# Edits to a nanobody against a very short patch repair endonuclease

## The target and its site

The target is a very short patch repair endonuclease from *Acidovorax carolinensis*, a bacterial enzyme of the family that nicks DNA beside T:G mismatches. The sequence may be one domain of the protein.

Target sequence: MADVVSVAVRSAMMAGIKGKNTKLEMLVRKALFAEGYRFRLHRKDLPGSPDIVLPRRKVAIFVHGCFWHAHQGCRLAKLPATRPDFWREKLGRNAARDEAAVSALSLQGWRVLVIWECYLRQQRGLPEIAAAVSNWIAQGMNVGQLVAASAAHPA

The binder is a nanobody of 120 residues, numbered sequentially along the chain rather than by an antibody scheme.

Starting binder sequence: DVQLVESGGGLVQPGGSLRLSCAASGDNFNLNIMGWYRQAPGKQRELVATIGLLNRRNYADSVKGRFTISRDNAKNTVYLQMNSLRPEDTAVYYCNARFLGGVDIGGGYWGQGTLVTVSS

Structure prediction before any mutation:
Amino acid sequence: MADVVSVAVRSAMMAGIKGKNTKLEMLVRKALFAEGYRFRLHRKDLPGSPDIVLPRRKVAIFVHGCFWHAHQGCRLAKLPATRPDFWREKLGRNAARDEAAVSALSLQGWRVLVIWECYLRQQRGLPEIAAAVSNWIAQGMNVGQLVAASAAHPA
Amino acid sequence: DVQLVESGGGLVQPGGSLRLSCAASGDNFNLNIMGWYRQAPGKQRELVATIGLLNRRNYADSVKGRFTISRDNAKNTVYLQMNSLRPEDTAVYYCNARFLGGVDIGGGYWGQGTLVTVSS
């Protein structure tokens, strides 16, 4: 039987989707589920409330919209033409909180992976996303990011 | 604790380039914001560039477009690529490491400095 991957699981994941960032989280969850990862969602007891947590591997995953999290050097994070100083300050504080959360999680022994919107938009399907996450996990690095190839900013 | 050793300083002509390196040893290199500061004779130490855990970079206005900070967490090393050097860039350059937000349990860590002289 190659029917829909667990209707109950898929329905629960879709019920939580209300916007672009929720849609991106769902994409990552589906990729992880297809690979057999066991995960927990939205751990509010952890610094920064990671979107997805792999408890057995002590991995915390954030799925970041590039605009909202001020992805530096990314075309998806360009400021609105109106009130650019307001947005710069507001989004700058978000970026600072993101850095603080990564630091706090790392001090508690968590490995942290940030998956950016620009990266996810470039992927053709779930297998590529799953492979990237699995490769990062296998590398044993403490902090990592999945960014768009054109967003790999050498300067 | 963290120990920082700078290298790569020297004498260079205006318009030239240098690449500074800061090798870090000790625990928790990946947990720190890394930065470069400089102090010219008779001046206060000033920020040049910082790089965060997610590679977010910040630069002093005086060096934007000319200097690039980067980090290699696998090698516990931070770099400062300095291009289009000017006599005003002459200073002792210091590497710095600190916990995010300035809230730390032991304060920031500093290297001993490396001298950069830009002169004809």
């Amino acid at each position: 039987m190659a029917d829909v991957v667990s209707v109950a699981v898929r329905s629960a994941m879709m019920a939580g989707i209300k916007g672009k960032n929720t849609k991106l989280e769902m994409l990552v969850r589906k990729a992880l589920f297809a690979e057999g990862y066991r995960f927990r969602l939205h751990r509010k007891d952890l610094p920064g409330s990671p979107d997805i947590v792999l408890p057995r591997r002590k991995v915390a995953i954030f799925v970041h919209g590039c605009f909202w999290h001020a992805h530096q050097g990314c075309r998806l994070a360009k400021l609105p033409a109106t009130r650019p100083d307001f947005w710069r300050e507001k989004l700058g504080r978000n970026a600072a909180r993101d850095e603080a959360a990564v630091s706090a999680l790392s001090l508690q022994g968590w490995r942290v992976l940030v998956i950016w919107e620009c990266y996810l938009r470039q992927q053709r399907g779930l297998p590529e996303i799953a492979a990237a996450v699995s490769n990062w996990i296998a590398q044993g690095m403490n902090v990592g990011q999945l960014v768009a190839a054109s967003a790999a900013h050498p300067a | 604790d963290v120990q920082l050793v700078e290298s790569g300083g020297g004498l260079v002509q205006p318009g030239g380039s240098l690449r500074l390196s800061c090798a870090a040893s000790g625990d928790n290199f990946n947990l720190n914001i890394m930065g470069w500061y400089r102090q010219a004779p008779g001046k206060q130490r000033e920020l040049v560039a910082t790089i965060g855990l997610l590679n977010r970079r910040n630069y002093a206005d005086s060096v934007k477009g000319r200097f690039t900070i980067s980090r290699d967490n696998a090698k516990n090393t931070v770099y400062l690529q300095m291009n289009s050097l000017r006599p005003e860039d002459t200073a002792v350059y210091y590497c710095n490491a600190r916990f995010l937000g300035g809230v730390d349990i032991g304060g920031g860590y500093w290297g001993q400095g490396t001298l950069v002289t830009v002169s004809s």

The site centers on a target helix running from R93 to L107, which mixes charged residues (R93, R97, D98, E99) with small or greasy ones (A95, A96, A100, V102, L107). Strand residues V114, W116, V143 and Q145 lie beside it, as do loop residues H69, A70 and Q72. Every structure and every effect on binding described here is computed; none has been measured in an experiment. Each mutant is compared with the running best, which at first is the starting design.

## G52→H, L54→H, R56→L

All three edits fall in CDR2 of the binder. G52 only grazes the target's E99. L54 packs on E99, V102, V114 and Q145, and its backbone hydrogen-bonds to E99 and Q145. R56 packs on A95, and its side chain hydrogen-bonds to the backbone of A70. The mutant is predicted to be a far poorer binder than the running best, which stays. The model finds no trustworthy placement for it, so no new contacts can be read. One plausible reason is that leucine at 56 cannot replace arginine's polar contact.

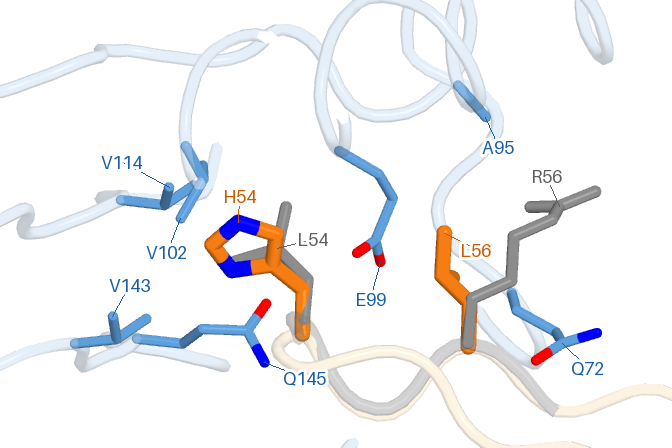
Close-up of L54→H and R56→L, with the old side chains gray, the new ones orange and target residues including A95, E99, V102 and Q145 blue; the variant is laid onto the earlier design's pose. In every panel, a dashed line is a polar contact in that particular model; the text counts only contacts that most of the models share.

## F29→K, G52→S

F29, in CDR1, has no steady contact with the target, and G52 still only grazes E99. Against the target, this pair of edits is predicted to make for a better binder, and K29 and S52 are carried forward. S52 now hydrogen-bonds to E99, while K29 merely skims N142. Nearby, N30 packs on L107, L54 gains D98 but loses V114, and R56 also reaches the backbone of H69. A small polar side chain facing an acid probably helps, though the two edits are not separated.

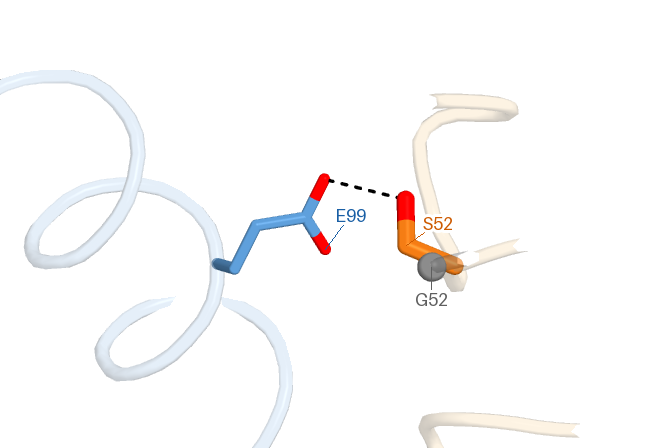
Close-up of G52→S, with the target's E99 drawn.

## L54→N, L100→V

L54 packs on D98, E99, V102 and Q145, with a backbone hydrogen bond to Q145. L100, in CDR3, packs on E99 and A100. Predicted binding drops sharply with these edits, and the running best stands. The predicted complex is too uncertain to show what N54 or V100 touches. Asparagine is more polar than leucine, which may suit the greasy part of this surface poorly; the shorter valine could also contribute.

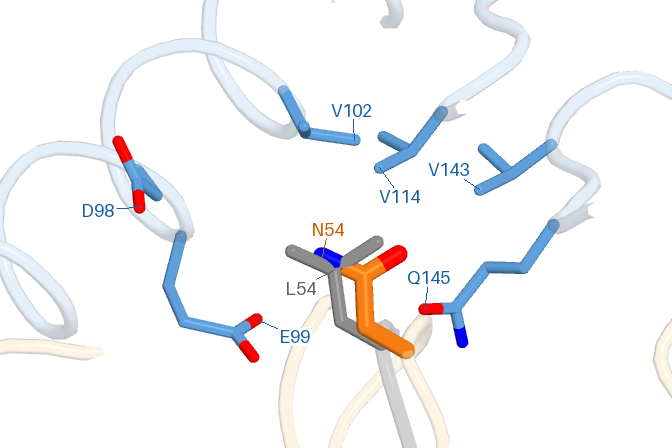
Close-up of L54→N, the variant laid onto the earlier design's pose, with target residues including D98, E99, V102 and Q145 drawn.

## L53→G, N55→L, G106→I

L53 packs on the target's S103, N55 lightly touches Q72 and Q145, and G106 in CDR3 meets nothing steadily. The mutant is likely a poorer binder than the running best, by prediction, and is set aside. G53 keeps only faint contact with E99 and V143, L55 touches what N55 did, and I106 still meets nothing. R56 also stops packing on E99. Glycine has no side chain to pack with, a likely part of the loss.

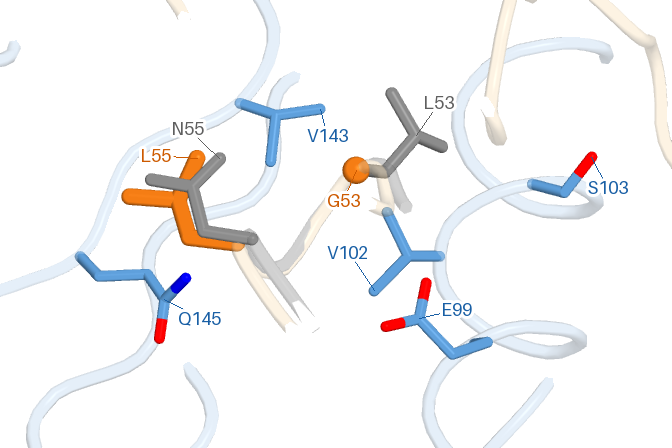
Close-up of L53→G and N55→L, with target residues including E99, V102, S103 and Q145 drawn.

## R56→S, F99→Y, L100→I

In the running best, R56 packs on A95 and E99, forms a salt bridge with E99, and hydrogen-bonds to the backbone of H69 and A70. F99 has no steady target contact; L100 packs on E99 and A100. Against the target, these edits are predicted to make for a much worse binder, so none is kept. No reliable pose emerges. Serine carries no charge to pair with E99, which probably matters, but the other two edits may share the blame.

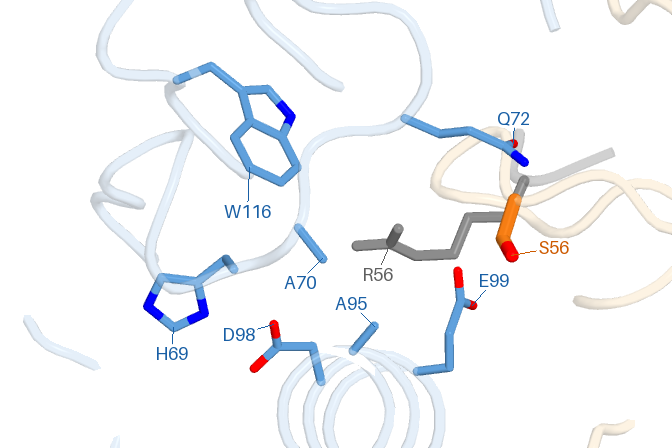
Close-up of R56→S, with target residues including H69, A70, A95 and E99 drawn.

## N55→S, R57→T

N55 lightly touches Q72 and Q145. R57 packs on A155, and its backbone hydrogen-bonds to Q72. With this pair, predicted binding stays about level, and the running best is left unchanged. S55 makes the same light contacts, T57 keeps the backbone hydrogen bond but not the packing on A155, and L53 gains V102. The backbone bond does not depend on arginine's side chain, which may be why its loss is tolerated.

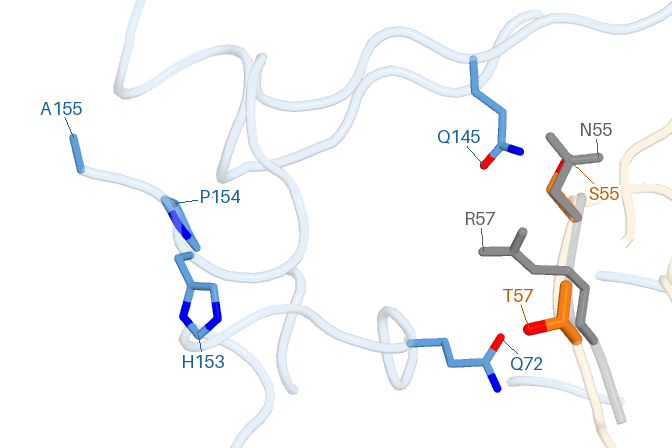
Close-up of R57→T and N55→S, with target residues Q72, Q145, H153, P154 and A155 drawn.

## R56→V, R57→W

R56 holds its salt bridge with E99, its packing on A95 and E99, and its hydrogen bonds to the backbone of H69 and A70. R57 has its backbone bond to Q72 and its packing on A155. The mutant is predicted to be a far poorer binder than the running best and is dropped. V56 only brushes Q72 and E99. W57 keeps the backbone bond and packs on Q72, H153 and P154. The added aromatic packing seemingly does not repay the loss of arginine's charge at 56.

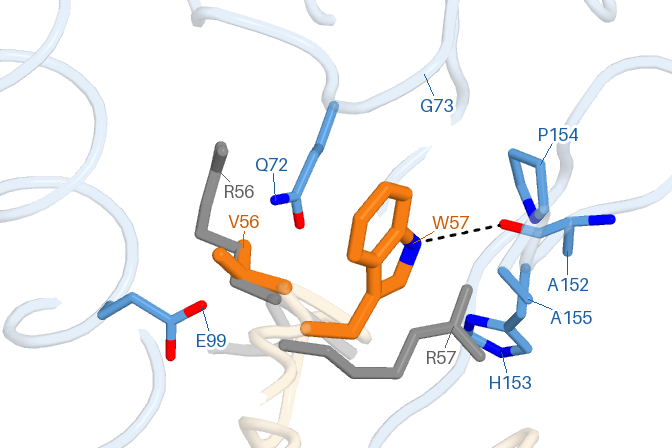
Close-up of R56→V and R57→W, with target residues including Q72, E99, H153 and P154 drawn.

## N55→S, R57→T, G101→V

The first two edits return, at positions with the contacts just described, now joined by G101→V in CDR3, where glycine meets no target residue. Against the target, the three together are predicted to make for a better binder, and S55, T57 and V101 are carried forward. S55 now hydrogen-bonds to Q145, T57 adds a side-chain bond to Q72, N32 bonds to E99, and L53 packs on V102 and V143 instead of S103. N30 loses L107, and L100 loses A100. Since the pair alone changed little, V101 appears to make the difference in this setting, yet it touches no target residue, so the contacts do not explain how.

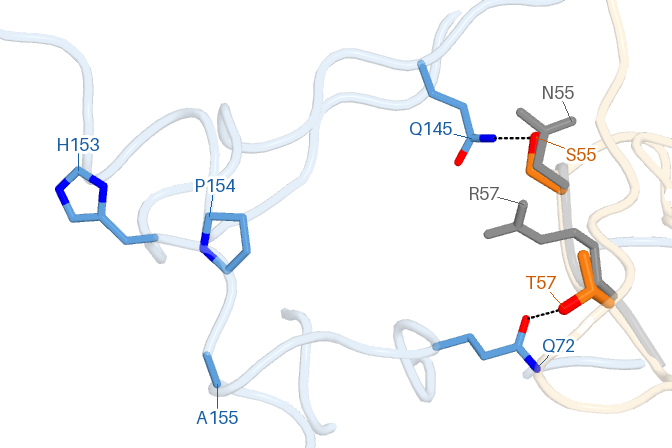
Close-up of R57→T and N55→S, with target residues Q72, Q145, H153, P154 and A155 drawn.

## N58→K, F99→L

Neither N58, in CDR2, nor F99, in CDR3, has steady contact with the target. Predicted binding drops given these edits, and the running best remains. K58 and L99 make no contact either, but N32 loses its bond to E99, L53 loses V102, and L100 trades E99 for S103. The harm looks indirect, and the contacts do not show which edit causes it.

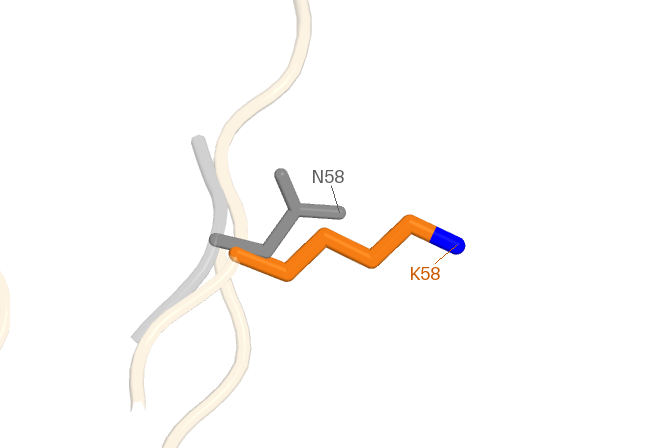
Close-up of N58→K, with no target residue close enough to be drawn.

## L54→F, R56→G

L54 packs on D98, E99, V102 and Q145, with backbone bonds to E99 and Q145. R56 still holds its salt bridge with E99 and its bonds to the backbone of H69 and A70. The mutant is likely, on prediction, a much poorer binder than the running best, and neither edit is kept. The modelled complex is not dependable enough to describe. Glycine removes arginine's charge entirely, and phenylalanine's bulk may add to the trouble.

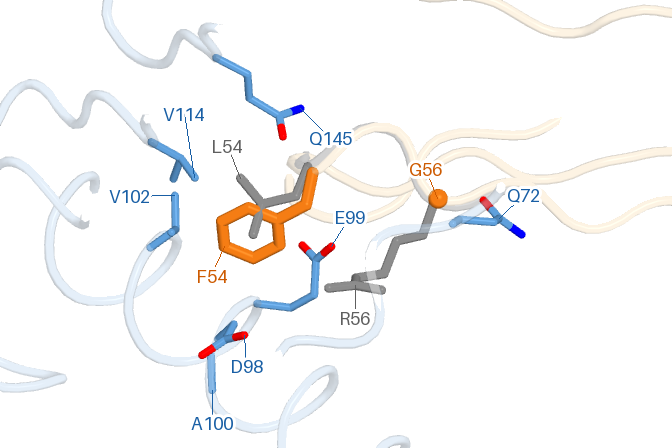
Close-up of L54→F and R56→G, the variant laid onto the earlier design's pose, with target residues including D98, E99, V102 and Q145 drawn.

## L53→G, S55→A, G102→S

L53 packs on V102 and V143, S55 hydrogen-bonds to Q145, and G102 in CDR3 grazes A100. Against the target, this trio is predicted to make for a far worse binder, and the running best is retained. The model commits to no clear interface. The edits remove a greasy side chain at 53 and a hydroxyl at 55, both plausible losses, but nothing here separates them from G102→S.

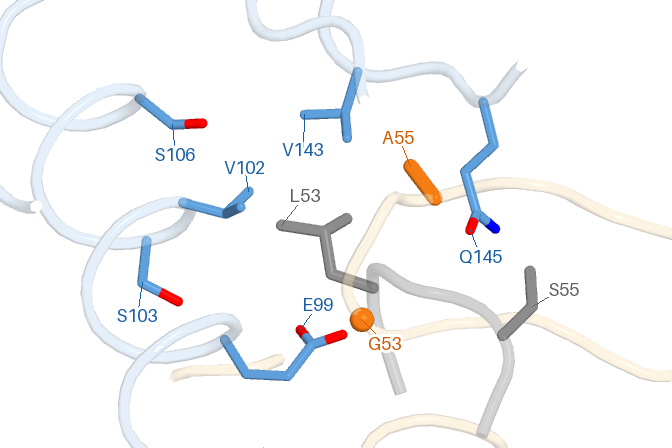
Close-up of L53→G and S55→A, with target residues including E99, V102, V143 and Q145 drawn.

## S52→D, L53→P

S52 hydrogen-bonds to E99, and L53 packs on V102 and V143. Predicted binding falls steeply with these edits, which are not carried forward. Again, no believable pose results. Aspartate would place a negative charge near the negative E99, so repulsion is a likely contributor, alongside whatever proline does at 53.

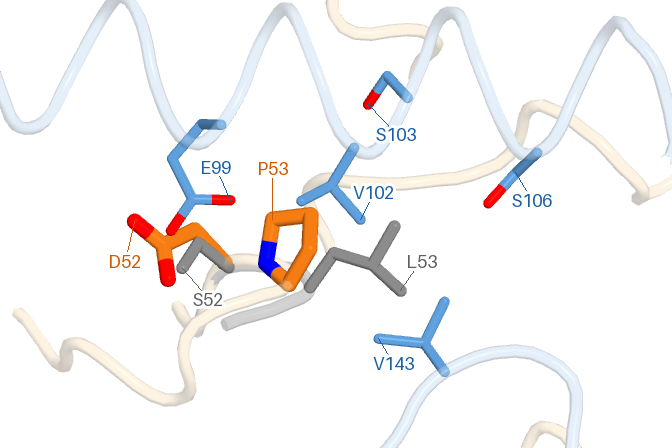
Close-up of L53→P and S52→D, the variant laid onto the earlier design's pose, with target residues including E99, V102 and V143 drawn.

## S52→H, S55→H

These two serines hydrogen-bond to E99 and Q145 respectively. The mutant is predicted to be a far poorer binder than the running best, which holds its place. Its placement on the target is unresolved, so any new contacts are unknown. Histidine is much larger than serine, and crowding at one or both positions is a reasonable guess.

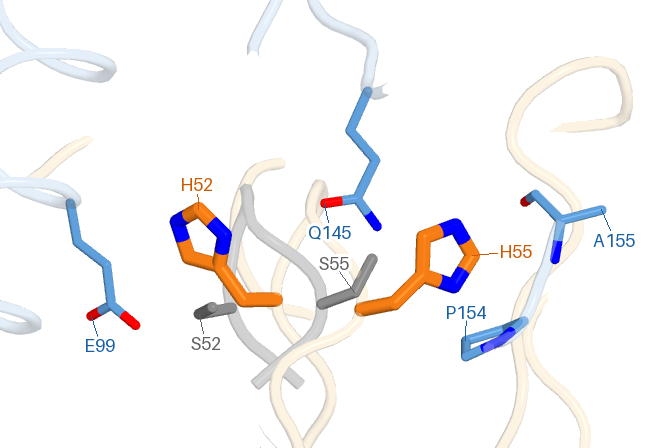
Close-up of S55→H and S52→H, with target residues E99, Q145, P154 and A155 drawn.

## K29→Q, T57→N, V103→W

K29 skims S106, T57 bonds to Q72 through both backbone and side chain, and V103 in CDR3 packs on A96 and R97. Against the target, these edits are predicted to make for a much worse binder, and all three are discarded. Q29 merely skims N142, N57 keeps only the backbone bond, and W103 touches nothing steadily. N32 loses E99, and L100 swaps E99 for S103. Tryptophan may simply be too large for valine's place, though the other edits also cost contacts.

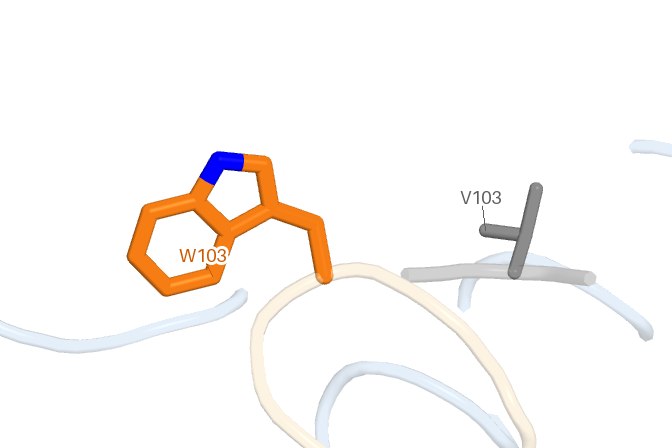
Close-up of V103→W, the old binder laid onto the new pose, with no target residue close enough to be drawn.

## L53→R, L100→F

L53 packs on V102 and V143, and L100 packs on E99. Predicted binding drops heavily given this pair, and the running best is unchanged. No firm set of contacts can be drawn from the model. Arginine would bring a charge to the greasy V102 and V143, a likely problem; the effect of F100 cannot be judged separately.

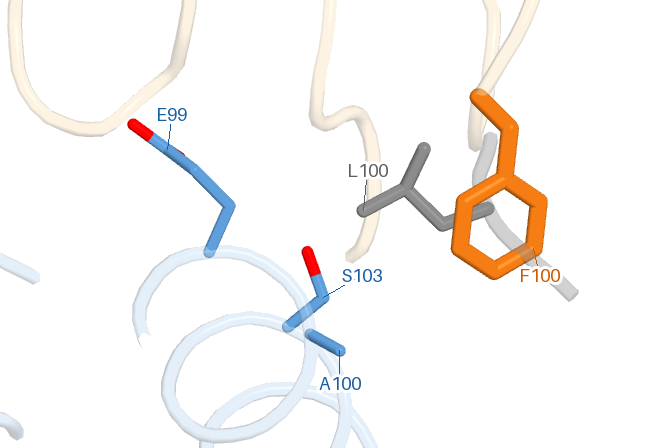
Close-up of L100→F, the variant laid onto the earlier design's pose, with target residues E99, A100 and S103 drawn.

## N30→G, L100→Y, I105→L

N30 lightly touches L107, L100 packs on E99, and I105 in CDR3 has no steady target contact. The mutant is likely a better binder than the running best, by prediction, and G30, Y100 and L105 are carried forward. G30's backbone bonds to S103, Y100 packs on E99 and A100, K29 packs on L107, and N32's side chain also bonds to the backbone of E99. V103 gives up A96, and L105 still touches nothing. Tyrosine's larger side chain may account for the wider packing at 100, but the edits are not separated.

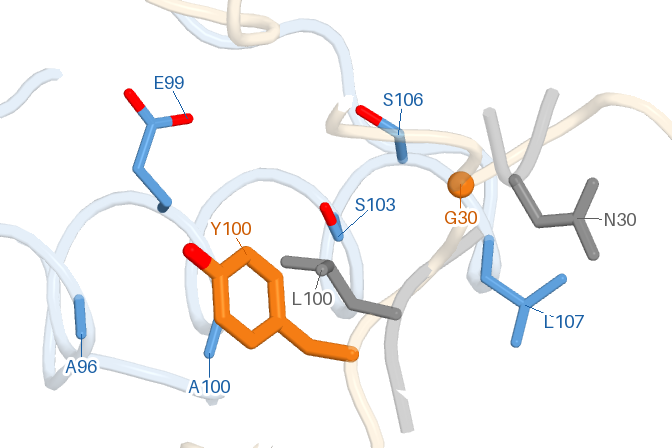
Close-up of L100→Y and N30→G, with target residues including E99, A100, S103 and L107 drawn.

## The final design

This last mutant is the overall best, predicted to bind far better than the starting design, and the model is confident in its interface.

Final binder sequence: DVQLVESGGGLVQPGGSLRLSCAASGDNKGLNIMGWYRQAPGKQRELVATISLLSRTNYADSVKGRFTISRDNAKNTVYLQMNSLRPEDTAVYYCNARFYVGVDLGGGYWGQGTLVTVSS

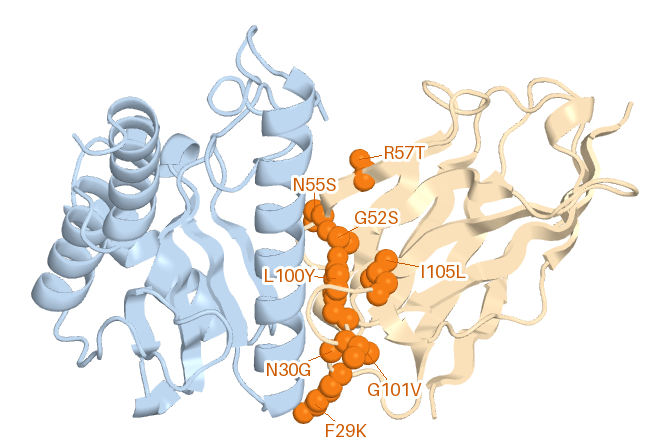
The whole final complex, with the target pale blue, the binder pale orange, and the side chains that differ from the start shown as orange spheres.

## What this target wants from a binder

The predictions favor a CDR2 built around the target's E99, with CDR1 and CDR3 in support. At 56 they favor arginine, whose positive charge pairs with E99; every mutant with leucine, serine, valine or glycine there fares far worse, though always alongside other edits. At 52 a small polar serine suits E99, while aspartate and histidine appear only in much weaker mutants.

Leucine is favored at 53, against V102 and V143, and at 54, against V102 and its neighbors. Glycine, proline and arginine at 53, and histidine, asparagine and phenylalanine at 54, all occur in losing mutants, never alone. Position 55 accepts asparagine or serine, and 57 accepts threonine in place of arginine, since its backbone makes the lasting bond to Q72.

In CDR1, N32 serves E99 and S103 with its polar side chain, and G30 offers its backbone to S103. At 100, tyrosine appears in the best design; valine, isoleucine and phenylalanine appear only in failing company, so their own effects stay open. Valine at 101 helps without touching the target, a reminder that contacts do not explain everything. The things to avoid are losing the positive charge at 56, adding a negative one at 52, and putting polar or charged groups where leucines 53 and 54 pack.